# Mutating a nanobody against a DUF4926 protein

The target was a bacterial DUF4926 domain-containing protein.

Target sequence: MRSQVSFTLFDVVTLKVDIPEEKLLRGMQGVVIDIYETPEKAYEVEFCDDEGKTISQLALLPDQVG

Starting nanobody, numbered sequentially along the chain: QVQLVESGGGLVQAGGSLRLSCAASGFTDSINIMAWFRRAPGKEREFVAAIDLRDGRTFYTDSVKGRFTISRDHAKNTVSLQMNSLRPEDTAVYYCAAGRSLLLLIIGSPKTYWGQGTRVTVSA

Predicted complex (target, then binder):
Amino acid sequence: MRSQVSFTLFDVVTLKVDIPEEKLLRGMQGVVIDIYETPEKAYEVEFCDDEGKTISQLALLPDQVG
Amino acid sequence: QVQLVESGGGLVQAGGSLRLSCAASGFTDSINIMAWFRRAPGKEREFVAAIDLRDGRTFYTDSVKGRFTISRDHAKNTVSLQMNSLRPEDTAVYYCAAGRSLLLLIIGSPKTYWGQGTRVTVSA
């Protein structure tokens, strides 16, 4: 059984799914930079490369991150 | 070599204010983010606030929003944290940090730089 984890701002999260159109792969880490409650719970997450450049910033559902 | 020196810590009563400063020297072109973290007794270091040096975006943890303001002084290469409406739970050693991105600062990448910290004590 998988537990639902609630994240807060500036938590580091790990992507649980591939999102090829954003150049994101399962296992990549990002930072929660905003939290939305409506219309449903979502986390704004920023993913960066090793040089600090943003790869992608997007809203992710709770089951898409761990 | 990048060096970060914090100042402005001290003892203050609850409801009071302090202004922390972080003077940076040895600046490199890889530094994009400057931030404040804090470590309370018996707790792990936690993120407080950050500013992106490229565009001025600011980030704050929920517990300090509306009370703390991070800012930079381009002329003096200094980042400041104005702390208002202080509470006893804000008591901690505050660290200035610098790095390439917010993610890398939070995970503690080897290419991050840290000051020695300045102590803030908020009495009831």

All structures and binding outcomes described here were predicted by computation, and none was measured.

## The CDR3 loop

The first candidate changed the nanobody's arginine 100 to lysine, serine 101 to arginine and leucine 102 to isoleucine. Predicted affinity decreased. In the parent sequence, Arg100 hydrogen-bonded to the backbone of target Asp50, Ser101 lay against target Cys48 and Gly52, and Leu102 covered target Phe10 and Val31. The mutant could not be placed reliably, and no single mutation could be blamed.

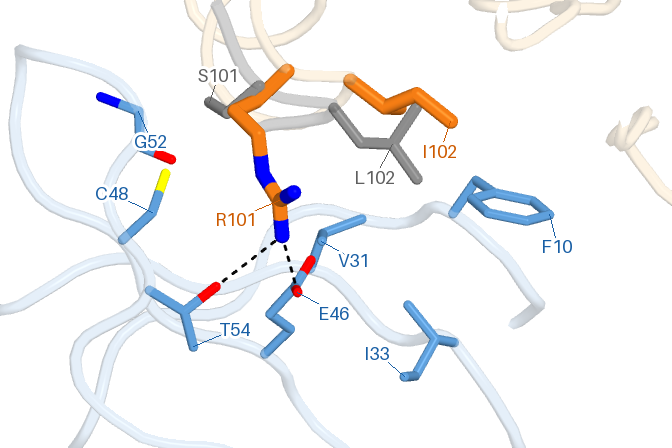
Serine 101 to arginine and leucine 102 to isoleucine near target Phe10, Val31 and Cys48, with old side chains gray, new ones orange and target residues blue. In every panel, a dashed line is a polar contact in that particular model; the text follows the consensus of the predictions, so the two can differ.

Mutating isoleucine 107 to valine left predicted affinity about the same, and the parent sequence was kept. Both side chains touched target Val12, suggesting that the extra carbon was dispensable. Binder Asn32 and Arg54 gained hydrogen bonds to the backbone of target Glu51 and Gly52, respectively, without evident benefit.

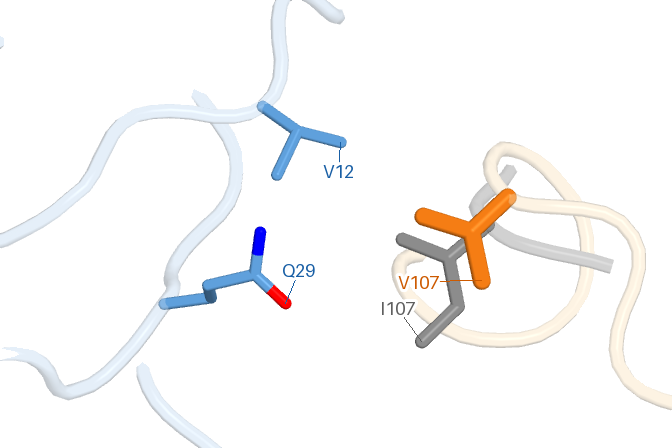
Isoleucine 107 to valine beside target Val12 and Gln29.

With serine 101 changed to glutamate, the nanobody underperformed in silico. Serine had nestled against target Cys48 and Gly52, whereas glutamate gave no dependable complex. A longer, negative side chain may have been crowded there, or repelled by target Glu46.

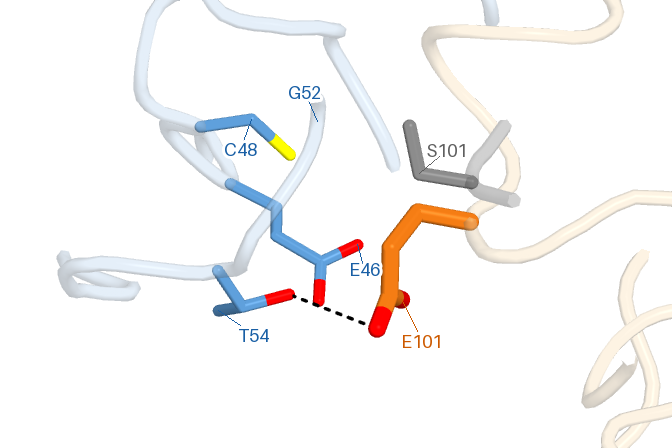
Serine 101 to glutamate near target Glu46, Cys48 and Gly52.

The next candidate combined leucine 102 to phenylalanine, leucine 104 to lysine and isoleucine 106 to tryptophan. Its predicted affinity was lower. Leu102 and Ile106 had shared the hydrophobic patch around target Phe10 and Val31, while Leu104 only grazed target Asp49 and Asp50. The aromatic rings may have been too bulky, but the uncertain binding mode left this unresolved.

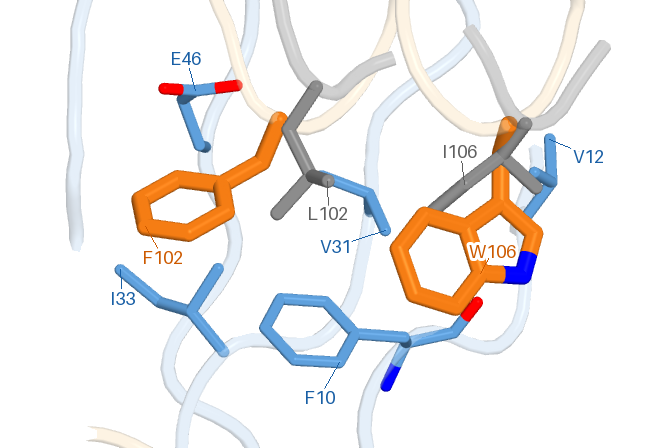
Leucine 102 to phenylalanine and isoleucine 106 to tryptophan near target Phe10, Val12 and Val31.

Changing arginine 100 to tyrosine, serine 101 to threonine and leucine 104 to tyrosine decreased predicted affinity. The original residues all faced the target stretch from Cys48 to Gly52. No convincing complex emerged, perhaps because this loop could not accommodate the combined changes in shape. The starting nanobody remained the parent sequence.

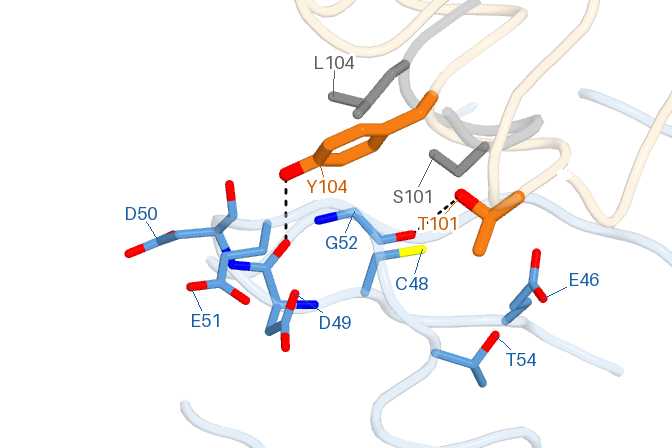
Serine 101 to threonine and leucine 104 to tyrosine along target Cys48 to Gly52.

## CDR1 and the flanks of CDR3

In CDR1, mutating isoleucine 33 to arginine increased predicted affinity, and this candidate became the parent sequence. Isoleucine had made no lasting contact, whereas the long, positive arginine formed a salt bridge with target Glu46, the likely source of the gain. Binder Asp62 also met target Leu9, and the hydrogen bonds from Asn32 and Arg54 to the target backbone appeared again.

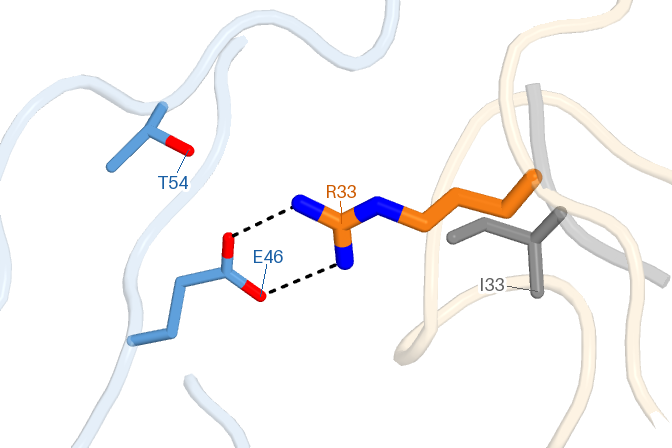
Isoleucine 33 to arginine near target Glu46 and Thr54.

Predicted affinity was essentially unchanged by lysine 111 to leucine in CDR3. Neither residue engaged the target consistently, and the mutation was not adopted.

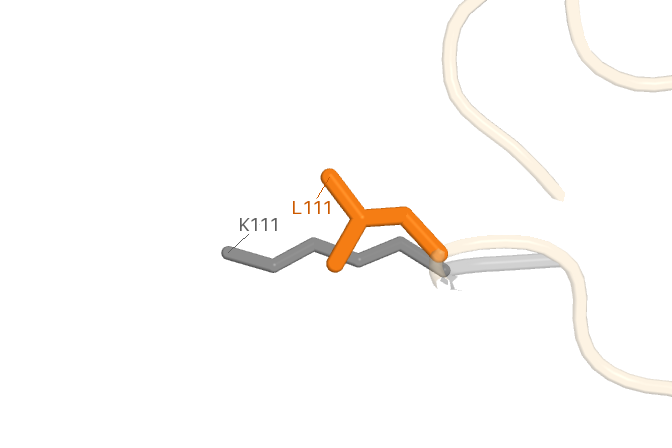
Lysine 111 to leucine, with no target residue close enough to draw.

A candidate carrying methionine 34 to arginine in CDR1 greatly underperformed in silico. Methionine had no stable contact to lose, so contacts did not explain why the mutant lacked a credible pose. This position usually points into a nanobody's core, where a charge might alter the loop's shape.

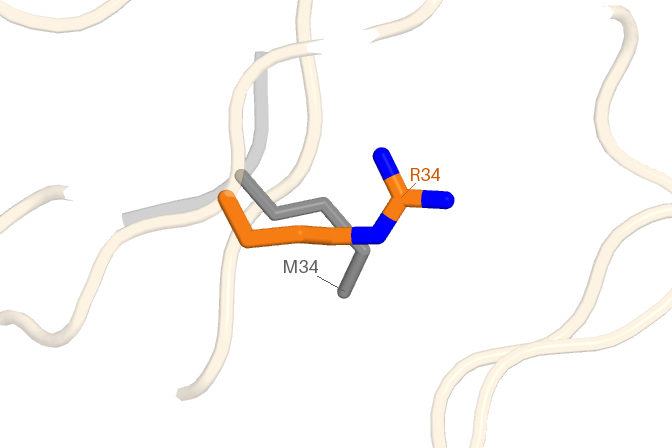
Methionine 34 to arginine, with no target residue nearby.

Changing leucine 104 to valine in CDR3 sharply decreased predicted affinity. Leu104 had no persistent target contact in this parent sequence, yet the mutant could not be positioned with confidence. Valine branches close to the backbone and may have changed the loop's preferred conformation.

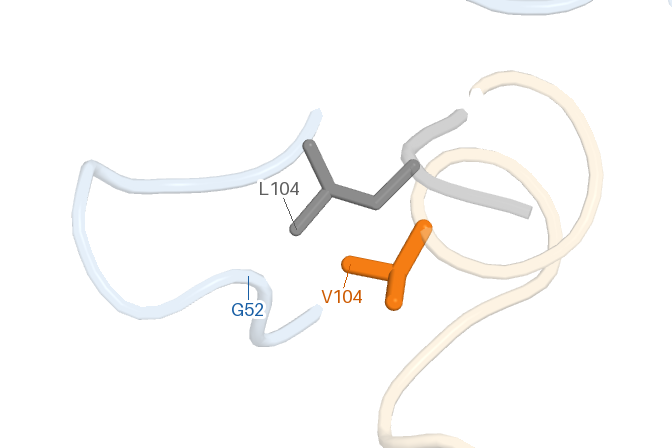
Leucine 104 to valine near target Gly52.

For threonine 112 to valine, near the end of CDR3, predicted affinity was lower. Neither residue held on to the target, so the effect was presumably indirect. Binder residues 100, 101 and 103 gained contacts around target Cys48 and Gly52, while Asn32 and Arg54 lost their hydrogen bonds and Asp62 left target Leu9.

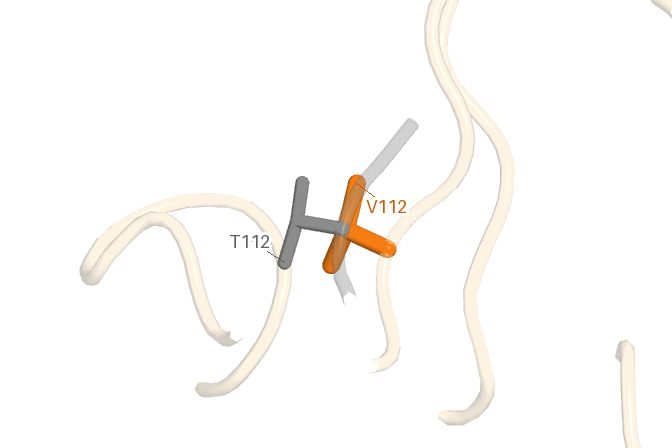
Threonine 112 to valine, with no target residue in range.

## The center of the interface

The candidate with serine 101 changed to alanine underperformed in silico. Alanine kept the contact with target Cys48 and also touched Gly52, but binder Arg57 lost its salt bridge to target Glu46, and Asn32 and Arg54 lost their hydrogen bonds. Extra packing by binder Arg100 and Leu103 did not compensate. Serine's hydroxyl may therefore have mattered along with its small size.

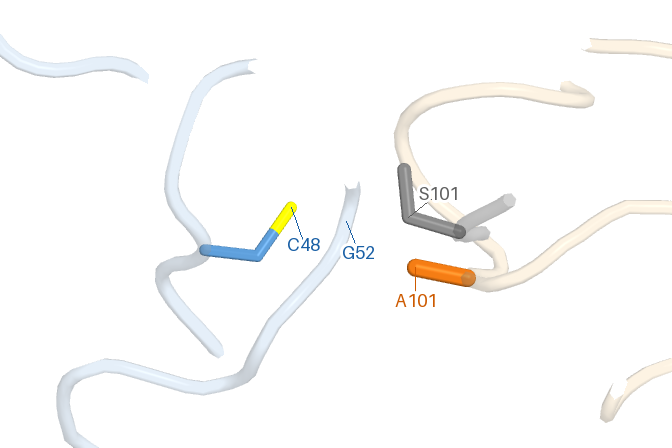
Serine 101 to alanine beside target Cys48 and Gly52.

Mutating leucine 103 to glycine made predicted affinity much lower. Leucine had rested on target Val12, Gln29 and Val31, and without it no well-defined complex was found. Glycine probably both uncovered this largely hydrophobic surface and loosened CDR3.

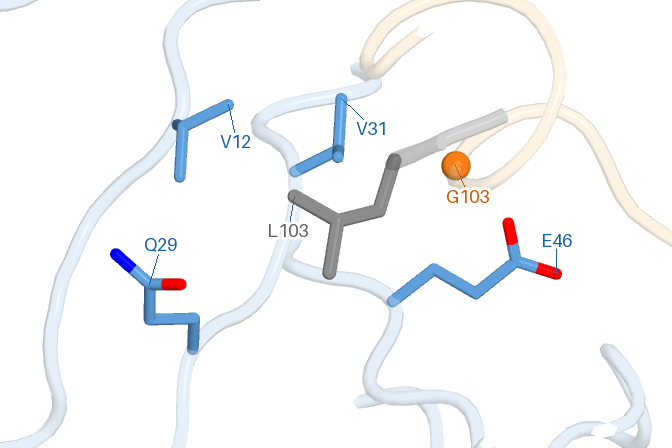
Leucine 103 to glycine near target Val12, Gln29 and Val31.

Another candidate joined arginine 57 to threonine in CDR2 with arginine 100 to histidine and leucine 102 to valine. Predicted affinity decreased steeply. Arg57 had bonded to target Glu46 and Gln57, Arg100 to the backbone of target Asp50, and Leu102 had touched target Phe10 and Val31. The shorter replacements may have fallen out of reach, although no trustworthy pose showed this. The parent sequence still carried only isoleucine 33 to arginine.

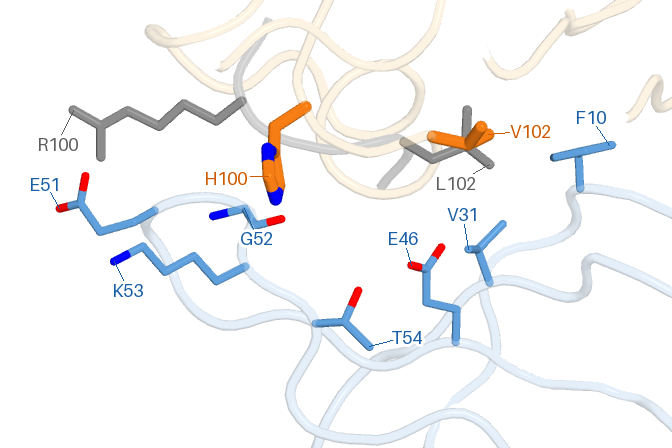
Leucine 102 to valine and arginine 100 to histidine near target Phe10, Val31 and Glu51.

## The polar rim

Asparagine 32 to aspartate, leucine 104 to valine and lysine 111 to leucine were then tried together. Predicted affinity was higher, and all three entered the parent sequence. Asp32 gave up asparagine's hydrogen bond to target Glu51, while Val104 and Leu111 now met target Gly52 and Glu51, respectively. Binder Arg57 traded target Glu46 and Gln57 for salt bridges with target Asp34 and Glu44. Alone, Val104 had been very unfavorable and Leu111 neutral, so the benefit seemed to depend on a shifted pose. Asp32 was never tested separately.

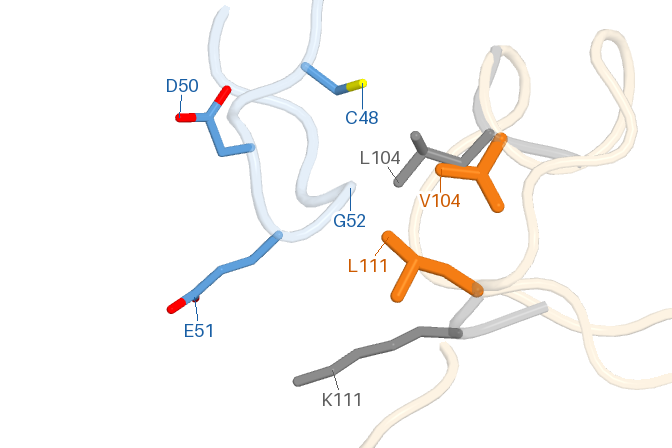
Lysine 111 to leucine and leucine 104 to valine near target Glu51 and Gly52, with the old binder laid onto the new pose.

Combining arginine 33 to tyrosine, glycine 108 to asparagine and leucine 111 to lysine greatly decreased predicted affinity. Tyr33 hydrogen-bonded to target Glu46 and Gln57 but could not replace arginine's charge, and binder Arg57 lost target Asp34. Lys111 still touched target Glu51, and position 108 stayed out of steady contact. Weaker charge pairing was a plausible cause, though no mutation was isolated.

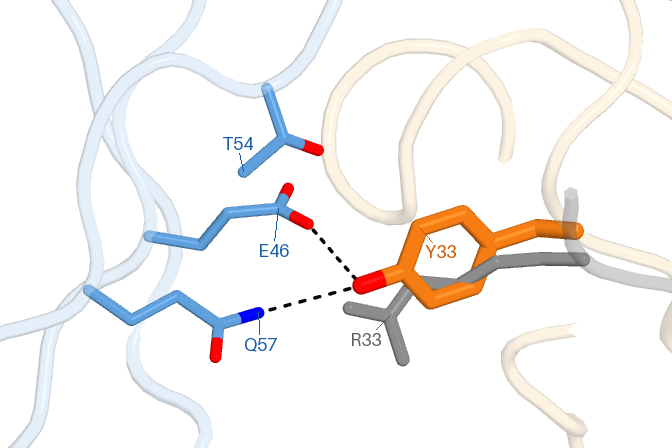
Arginine 33 to tyrosine near target Glu46, Thr54 and Gln57.

In CDR2, arginine 54 to aspartate underperformed in silico and was dropped. Neither residue contacted the target consistently. Binder Ser101 lost target Thr54, while Arg57 gained a hydrogen bond to target Gln57. These shifts explained little, but a negative charge may have suited the acidic target face poorly.

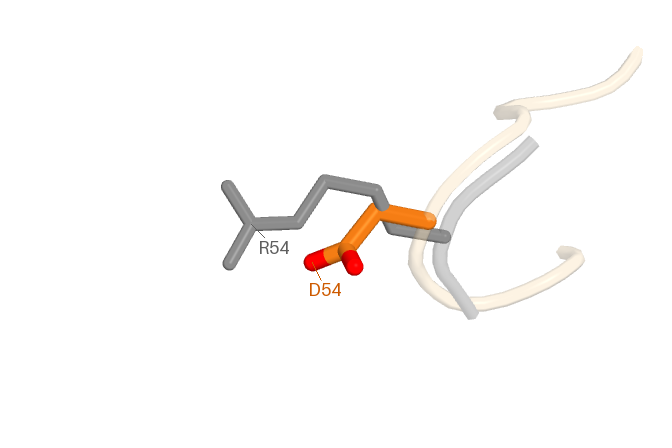
Arginine 54 to aspartate, with no target residue close enough to draw.

Methionine 34 to arginine was tried on the current parent sequence. Predicted affinity increased, and the mutation was kept. Position 34 still made no stable target contact. Binder Arg54 gained a hydrogen bond to target Gln57, and the charge of Arg100 no longer sat close to that of target Lys53, although Ser101 and Leu102 lost their contacts with target Thr54 and Phe10. Given its large earlier penalty, Arg34 probably acted indirectly, in a way that depended on the surrounding sequence.

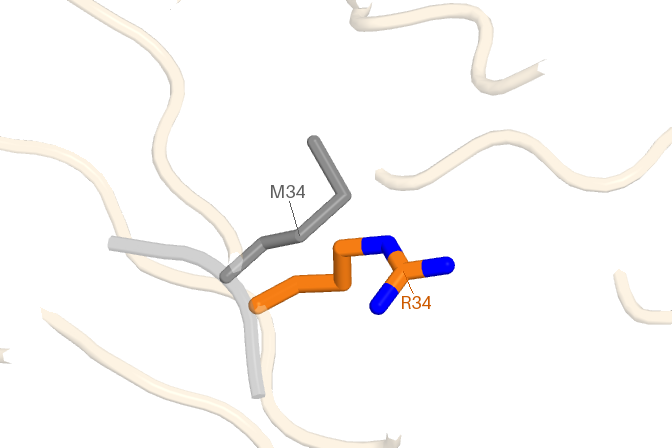
Methionine 34 to arginine, with no target residue in range.

## What this target wants from a binder

The best design carried Asp32, Arg33, Arg34, Val104 and Leu111. Its predicted affinity was far higher than the starting nanobody's, and its interface was modelled with confidence.

Final sequence: QVQLVESGGGLVQAGGSLRLSCAASGFTDSIDRRAWFRRAPGKEREFVAAIDLRDGRTFYTDSVKGRFTISRDHAKNTVSLQMNSLRPEDTAVYYCAAGRSLLVLIIGSPLTYWGQGTRVTVSA

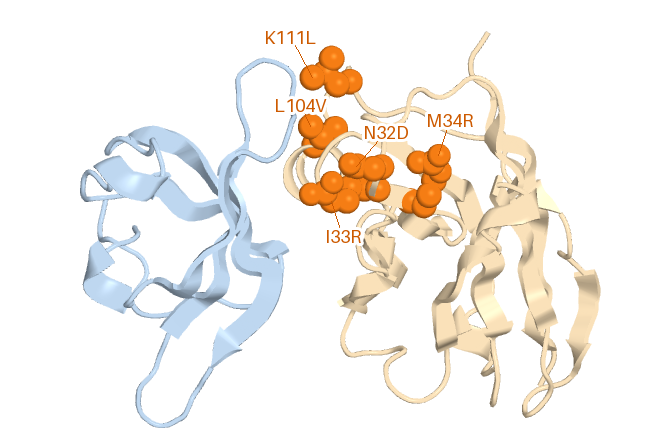
The whole final complex, with the target pale blue, the binder pale orange and the side chains that differ from the start as orange spheres.

The predictions favored hydrophobic cover for the target's strands. The binder's aromatic Phe47 and Phe59 and aliphatic Leu102, Leu103 and Ile106 together covered target Phe10, Val31 and Ile33. Alongside them, long positive side chains matched the acidic residues: Arg33 paired with target Glu46, and Arg57 with target Asp34 and Glu44. Target Glu46 also hydrogen-bonded to the binder backbone at 102 and 103, and target Gln57 to binder Arg54.

At the target's Glu51 to Lys53 loop, the favored design used Arg100 and a small, polar Ser101 to bond to the backbone, with Val104 and Leu111 adding nonpolar contact.

The predictions disfavored replacing Ser101, stripping the side chain from Leu103, making position 54 acidic and putting valine at 112, as well as every combination that altered Arg33, Arg57, Arg100 or Leu102. Arg34 and Val104 were favored only in company with other mutations, so a rejected mutation could be worth retesting once the parent sequence had changed.